# Fitting a nanobody to the helices of an HD domain protein

A lysine on one helix of the target, an HD domain-containing protein from Flavobacteriaceae, meets three residues of the starting nanobody's CDR3 loop at once. Around it lie greasy side chains, small glycines and scattered charges. Every structure and outcome here is computed, and none is measured.

Target sequence: METIIRKTKIHCIGLLLRSRCGSLPFHNVGHTVEVYENVLKIGMYGGRNLEDLEPVLLAALFHDTGYTTVFKGHEDMSVIEANHFLAANKYPVPQTVSVIGCINATKMPQQPKMPLENIICDADLFHLGTGSFWKKNNMLRTELAKFQGLNYSISDWNTLNIKFLENHRFCTSYGVDILEPVKQEHLKELKSNREKIQHP

Starting nanobody: QVQLQESGGGLVQAGGSLRLSCAGSGRTLSGFTMAWFRQAPGKEREFVSSIDPSGSDIVYRDSVKGRFTIARDNAANAVYLQMNSLKPEDTAVYYCAAVDIDRMKMYWGQGTQVTVSS

A model of the two together, with the target as the first chain:
């Protein structure tokens, strides 16, 4: 008998692989895989077990499935996918509401209101606080240019990222203790690069 | 850690056949969702086919349906793509992709070139 987690993994991974998400530079299958693992990392650091984390693990699997059909408003489409699948598998309504809340919390700007929502928000932006920041940041810039027609100069991209990181705050104990210090180093580097761009 | 190695690519005339293999090392692929992608020069990587861990949920890109067959052989720790009735439009680098469903890790092979001459 398969668990709801395993059924959802197989369903969402298959959906993402066969869609444009199989080929997107940033919002791809690998991103969903990483967010799932980041939820585990963050949640367990905060003392939660797998049973406590089940709704937010399900939310991680679904949260970008809307990118298979749309770029703008993808979270609403992800909610539709999650509702349909969980109802078909008779997942309890109270826990489904929690899954939906977690998916909605990933909308930018992030405004999580519940503990599990804090977890997925930090998991979704995990890269801001790691050594992979520059690689992932470049993947996002490439995706915006190539698939959404949003072309930013190096100067505009740098400015946008400075503003984004200044306005962002990690919400979980893992985020504050582990990710925030590294994010602050990236912010310093962005500001240093801004000065070099303006005063070559 | 899993390593994926594609083989079986090459040059073939239109109407011909090739069989691609994707061999896994390091761990068994039995719990993995496996997929083939392809990328032609100047084009974006595109989905070709996938097979779930059970082997029962198989999906094909419409343009290859009826011509390509994906199969897994868990005893050989491999996935195959049998490509029949090849067309010049099938010319691409073919990549094997794997998602470990239990550990939530994703892996890519290095790619193998398929060239279909008219």

Numbering is sequential along each chain, rather than by an antibody scheme. Each round alters the reference, the best design so far, and substitutions carry forward only when their variant becomes the new reference.

## Round 1: R103K/M106F

In CDR3, Arg103 grazes target Glu37 and Met106 rests on target Val29. In which direction does R103K/M106F move binding?

Result: Downward, by prediction. Phe106 reaches target Ile13, Leu17, Val29 and Val33, while Lys103 has no lasting contact. Binder Phe37, Pro53 and Val99 each lose a contact, so the ring may gain its place at their expense.

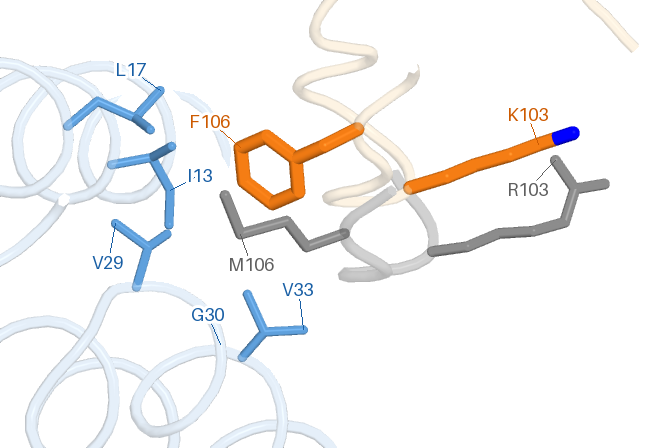
M106F/R103K near target Ile13, Leu17, Val29 and Val33, with old side chains gray, new ones orange and target residues blue. Dashes in these pictures mark polar contacts in a single prediction; only those that persist from model to model count as bonds in the text.

## Round 2: A35I/D102F/M104F

Ala35 in CDR1 touches target Leu17. In CDR3, Asp102 forms a salt bridge with target Arg6 and a backbone hydrogen bond to Lys9, while Met104 lies against target Lys9, Ile13, Val33 and Tyr36. Does A35I/D102F/M104F impair binding?

Result: Yes, predicted binding is severely impaired, and no reliable pose emerges. The missing charge or the added bulk could be responsible.

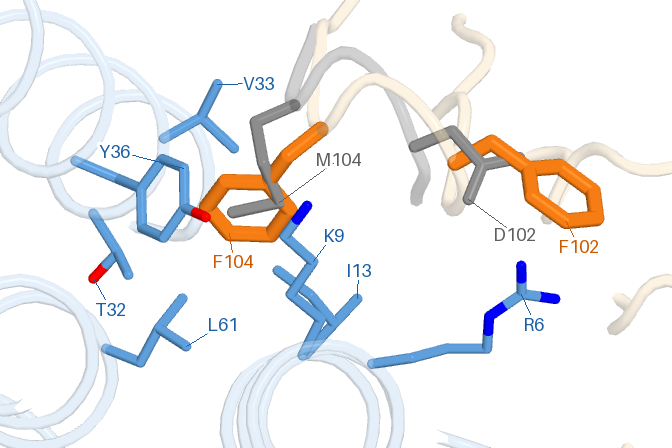
M104F/D102F near target Arg6, Lys9, Val33 and Tyr36.

## Round 3: V99I/D102Y/R103Y

Val99 in CDR3 contacts target Ile13, Asp102 pairs with target Arg6, and Arg103 brushes target Glu37. Is V99I/D102Y/R103Y a weaker or stronger partner?

Result: Much weaker, the prediction suggests, with no dependable placement. Tyrosine cannot form Asp102's salt bridge, which is one possible cause.

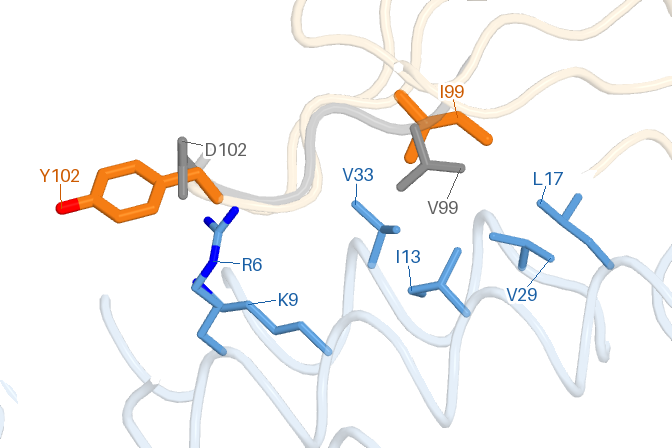
D102Y/V99I near target Arg6, Lys9 and Ile13.

## Round 4: D52S/I101R/M106L

Asp52 in CDR2 skims target Ile10. Ile101 in CDR3 packs against target Lys9, Ile10 and Ile13, its backbone hydrogen-bonding to Lys9, and Met106 meets target Val29. Before anyone orders D52S/I101R/M106L, does it hurt binding?

Result: Yes, predicted binding suffers badly, and the pose is uncertain. Arginine probably suits neither the greasy isoleucines nor the positive lysine.

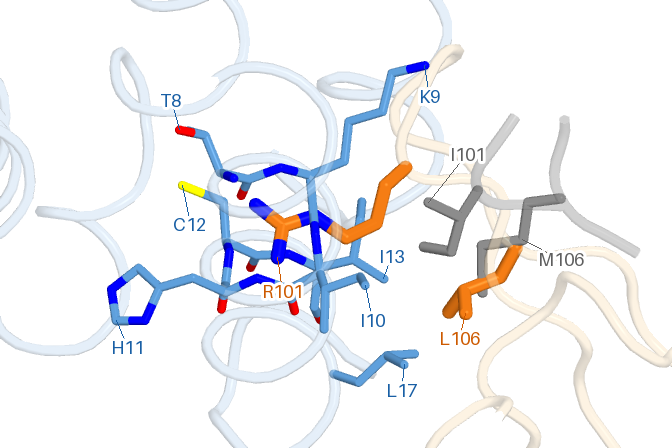
I101R/M106L laid onto the earlier design's pose, near target Lys9, Ile10 and Ile13.

## Round 5: D52E/D102Q

Asp52 sits at the edge of target Ile10, and Asp102 engages target Arg6 and Lys9. Would D52E/D102Q raise or lower binding?

Result: Lower it sharply, by prediction, leaving no trustworthy pose. Even a polar replacement at 102 fares poorly, hinting that the charge matters, although the longer side chain at 52 may contribute.

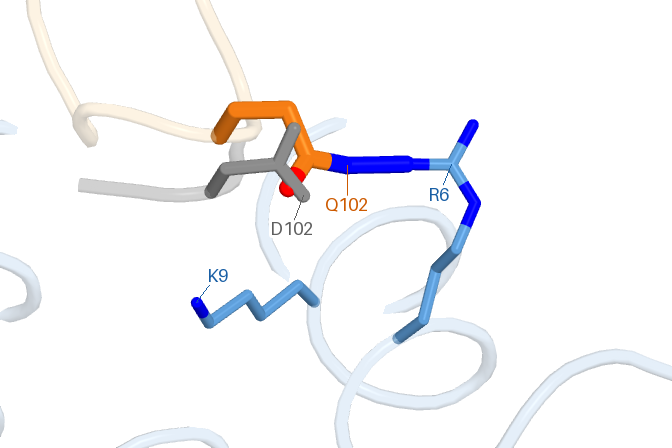
D102Q near target Arg6 and Lys9.

## Round 6: D57E/I101L/M106Y

Asp57 in CDR2 has no steady partner, Ile101 covers target Lys9, Ile10 and Ile13, and Met106 touches target Val29. Which way does binding move with D57E/I101L/M106Y?

Result: Upward; predicted binding improves, and this variant becomes the reference. Leu101 keeps the old contacts, Glu57 stays free, and Tyr106 spreads over target Leu17, Val29 and Gly30. That coverage may outweigh losses at binder Pro53, Asp102 and Met104, but no substitution is tested alone.

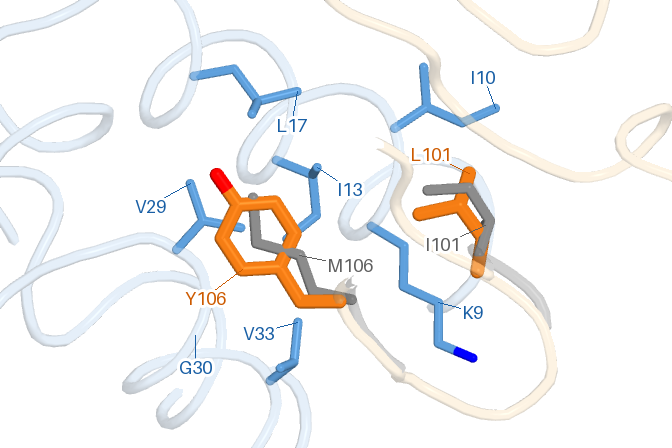
I101L/M106Y near target Lys9, Ile10, Leu17, Val29 and Gly30.

## Round 7: A35I/D52W/R103Y

Ala35 rests on target Leu17, while Asp52 and Arg103 only brush target Ile10 and Glu37, respectively. Is binding impaired by A35I/D52W/R103Y?

Result: Yes, heavily in the prediction, which finds no convincing pose. Larger residues at 35 and 52 may crowd the target helix.

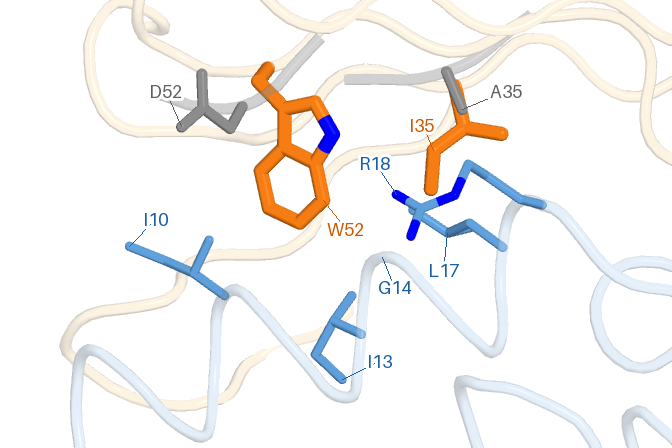
D52W/A35I near target Ile10, Gly14 and Leu17.

## Round 8: D52N/L101I/Y106L

Asp52 grazes target Ile10, Leu101 contacts target Lys9, Ile10 and Ile13, and Tyr106 covers target Leu17, Val29 and Gly30. Does D52N/L101I/Y106L make a weaker or stronger partner?

Result: Far weaker, as modelled. Asn52 has no stable contact, Ile101 keeps only target Ile10, and Leu106 scarcely reaches target Leu17. Binder Ala35 and Phe47 also leave Leu17. Despite gains elsewhere in CDR3, the nanobody seems to sit less snugly.

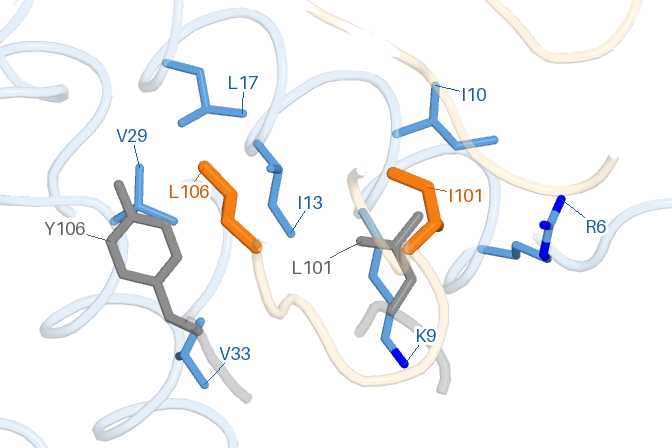
L101I/Y106L near target Lys9, Ile10, Leu17 and Val29.

## Round 9: L101E/M104S/Y106Q

Leu101 lies on target Lys9, Ile10 and Ile13, Met104 on target Lys9, Val33, Tyr36 and Glu37, and Tyr106 on target Leu17, Val29 and Gly30. Would ordering L101E/M104S/Y106Q cost binding?

Result: Yes, a great deal of predicted binding, and no firm pose is found. Polar side chains likely cover this largely hydrophobic surface poorly.

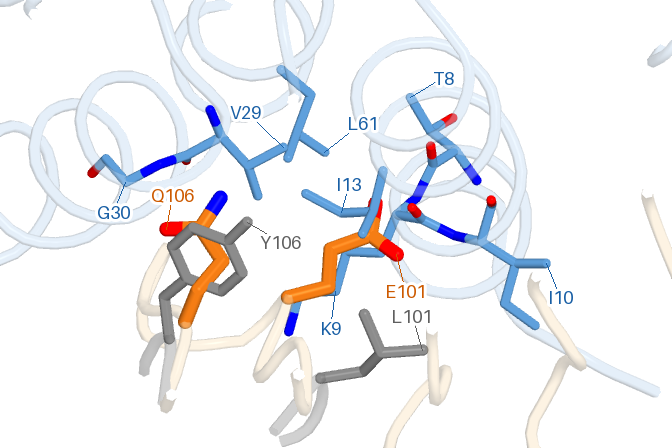
Y106Q/L101E laid onto the earlier design's pose, near target Lys9, Ile10 and Val29.

## Round 10: G31N/L101I

Gly31 in CDR1 makes no lasting contact, and Leu101 meets target Lys9, Ile10 and Ile13. Should G31N/L101I raise or lower binding?

Result: Raise it, according to the model, and this becomes the reference. Asn31 hydrogen-bonds to target Arg6. Ile101 retains target Lys9 and Ile10, while binder Pro53 and Met104 regain target Ile10 and Ile13, respectively. The new bond plausibly helps, though its effect is not isolated.

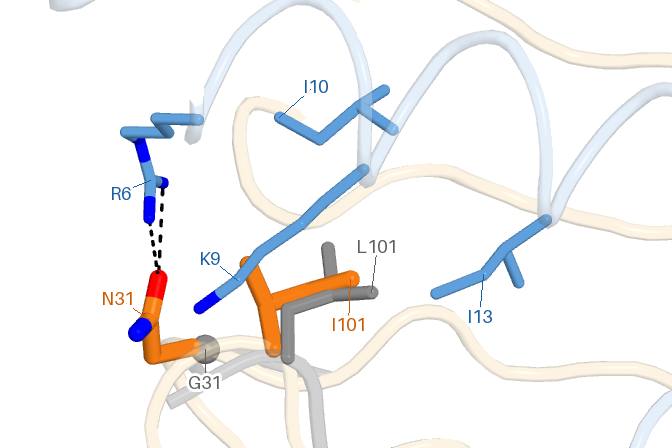
L101I/G31N near target Arg6, Lys9 and Ile10.

## Round 11: I101L/M104F/Y106L

Ile101 touches target Lys9 and Ile10, Met104 spans target Lys9, Ile13, Val33, Tyr36 and Glu37, and Tyr106 covers target Leu17, Val29 and Gly30. In which direction does I101L/M104F/Y106L shift binding?

Result: Steeply downward, by prediction. Phe104 trades target Glu37 for Leu61, Leu101 packs only against target Ile10, and Leu106 makes only glancing contacts. A rigid ring may fit at 104 less well than flexible methionine.

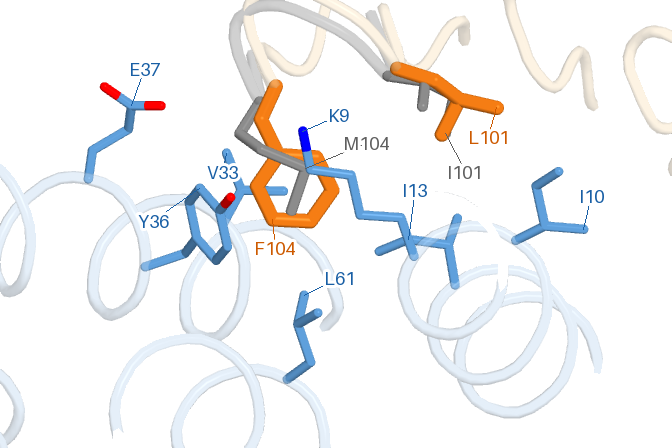
M104F/I101L near target Lys9, Ile13, Tyr36, Glu37 and Leu61.

## Round 12: T33H/I101T/Y106R

Thr33 in CDR1 contacts target Ile13, Ile101 meets target Lys9 and Ile10, and Tyr106 lies over target Leu17, Val29 and Gly30. Does T33H/I101T/Y106R impair binding?

Result: Yes, predicted binding falls greatly, with no credible pose. All three new residues bring polar groups to greasy surfaces, a likely mismatch.

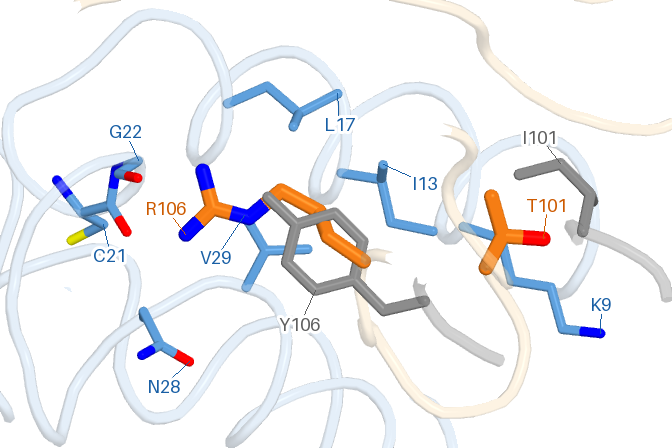
Y106R/I101T laid onto the earlier design's pose, near target Lys9, Ile13, Leu17 and Val29.

## Round 13: P53W/Y106Q

Pro53 in CDR2 rests on target Ile10, and Tyr106 on target Leu17, Val29 and Gly30. Is P53W/Y106Q the weaker or stronger partner?

Result: Much weaker, it appears from the model, which cannot place it confidently. Tryptophan may disturb the loop that proline stiffens, and glutamine offers little hydrophobic surface.

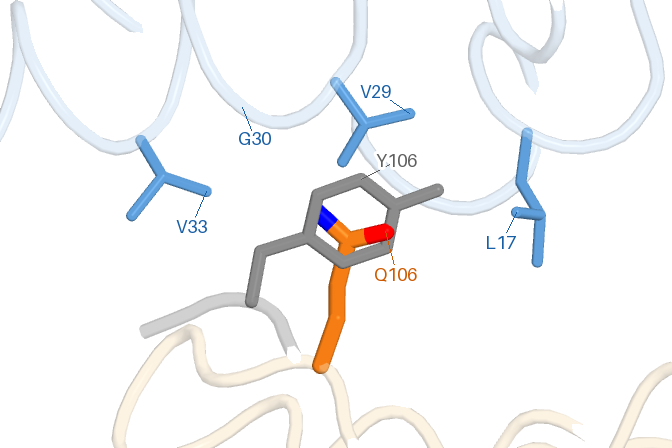
Y106Q near target Leu17, Val29 and Gly30.

## Round 14: P53F/M104W/Y106V

Pro53 meets target Ile10, Met104 lies among target Lys9, Ile13, Val33, Tyr36 and Glu37, and Tyr106 reaches target Leu17, Val29 and Gly30. Before P53F/M104W/Y106V goes on an order sheet, does it hurt binding?

Result: Yes, modelled binding suffers greatly, and the pose is unresolved. All three replacements are hydrophobic, so shape is the likelier problem.

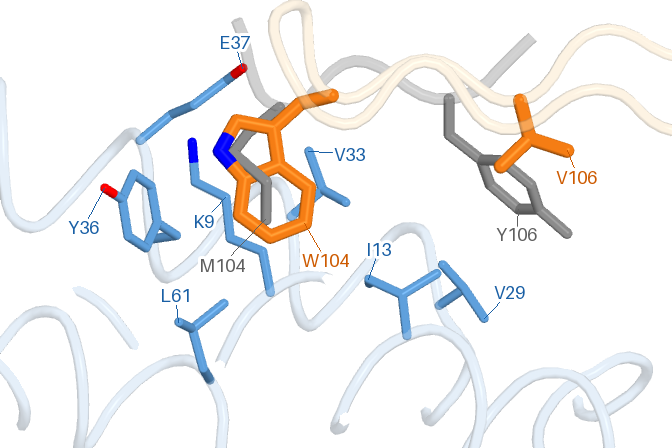
M104W/Y106V near target Ile13, Val29, Val33 and Tyr36.

## Round 15: T33I/I101L/Y106L

Thr33 touches target Ile13, Ile101 touches target Lys9 and Ile10, and Tyr106 covers target Leu17, Val29 and Gly30. Would T33I/I101L/Y106L raise or lower binding?

Result: Raise it, the prediction says, making this the reference. Ile33 stays on target Ile13, Leu101 keeps target Ile10 and the backbone bond to Lys9, and Leu106 settles against target Gly30. Contacts thin overall, including at binder Ala35 and Pro53, so coverage does not explain the gain. Round 11 shares both leucines, suggesting that greasier Ile33, retained Met104 or both make the difference.

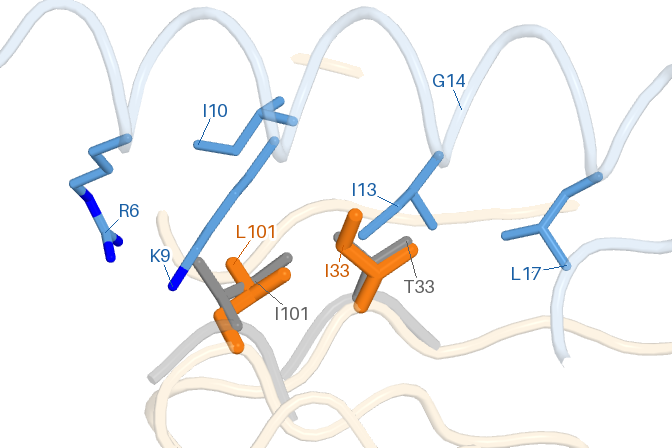
I101L/T33I near target Lys9, Ile10 and Ile13.

## Round 16: V99Y/M104L

Val99 contacts target Ile13, and Met104 spans target Lys9, Ile13, Val33, Tyr36 and Glu37. Which way does V99Y/M104L send binding?

Result: Far downward in the prediction, with no reliable pose. Tyrosine may be too large at 99, and branched leucine may lack methionine's reach.

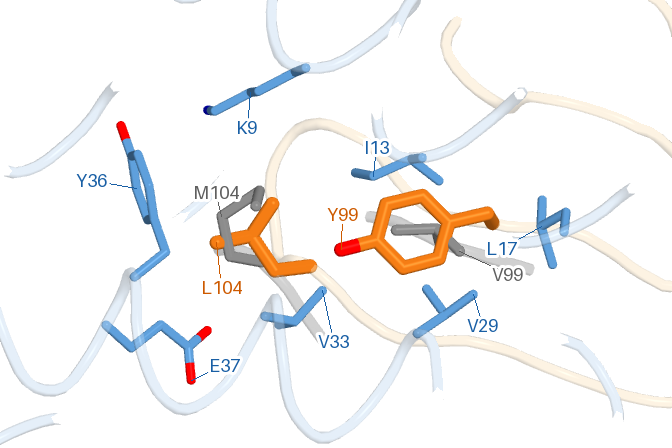
M104L/V99Y near target Ile13, Val33 and Tyr36.

## Round 17: A35S/D52W

Ala35 now just brushes target Leu17, as Asp52 does target Ile10. Does A35S/D52W impair binding?

Result: Yes, predicted binding is strongly impaired. Ser35 still grazes target Leu17, and Trp52 lands on target Gly14. Binder Glu57 and Asp102 gain salt bridges to target Arg18 and Arg6, respectively, but binder Arg45, Phe47 and Val99 lose contacts. The tryptophan may push the nanobody out of position.

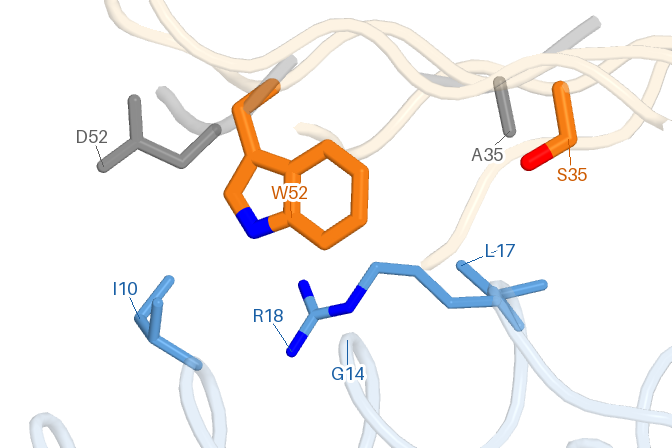
D52W/A35S near target Ile10, Gly14 and Leu17.

## Round 18: N31D/R103Y/L106T

Asn31 hydrogen-bonds to target Arg6, Arg103 skims target Glu37, and Leu106 sits on target Gly30. Is N31D/R103Y/L106T a weaker or stronger partner?

Result: Far weaker, as computed. Asp31 forms a salt bridge with target Arg6, Tyr103 still skims target Glu37, and Thr106 shifts to target Val29. These contacts do not explain so large a drop.

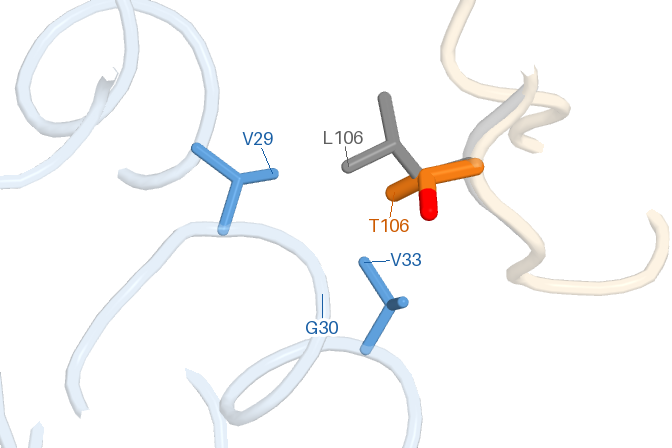
L106T near target Val29, Gly30 and Val33.

## What this target wants

The best design comes from round 15 and carries G31N/T33I/D57E/I101L/M106L. Its modelled interface is confident, and it is predicted to bind far better than the start.

Final nanobody: QVQLQESGGGLVQAGGSLRLSCAGSGRTLSNFIMAWFRQAPGKEREFVSSIDPSGSEIVYRDSVKGRFTIARDNAANAVYLQMNSLKPEDTAVYYCAAVDLDRMKLYWGQGTQVTVSS

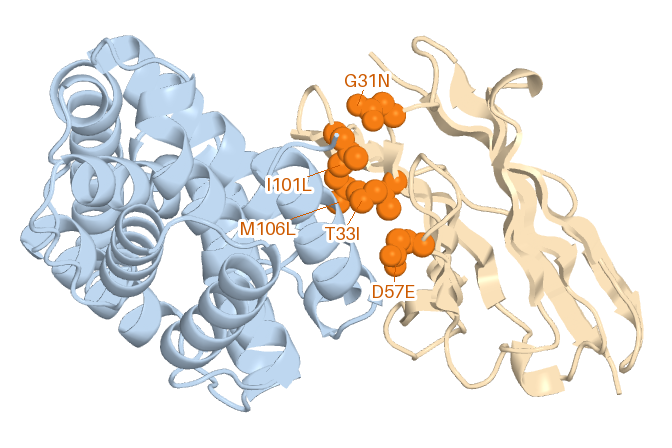
The final complex, with the target pale blue, the binder pale orange and side chains that differ from the start as orange spheres.

The predictions favor hydrophobic side chains of moderate size across these helices. Binder Ile33 and Val99 cover target Ile13, and Met104 stretches from target Lys9 to Tyr36 and Glu37. Position 101 accepts leucine or isoleucine, with its backbone bonded to target Lys9. Position 106 takes tyrosine or leucine near target Gly30, depending on the accompanying substitutions. At the edge, Asn31 supplies a hydrogen bond to target Arg6.

The unaltered framework also carries the interface. Binder Phe37 and Phe47 cover target Leu17, Arg45 makes a backbone bond to target Ser23, and Glu44 meets target Lys146 and Phe147.

The predictions discourage strongly polar or charged residues at 101 and 106, and aromatic rings at 53, 99 and 104. They also favor keeping Ala35, Asp52, Asp102, Arg103 and Met104, since every variant replacing one falls behind, although always alongside other changes. A new salt bridge or a wider contact patch is not enough by itself; the surrounding fit has to hold too.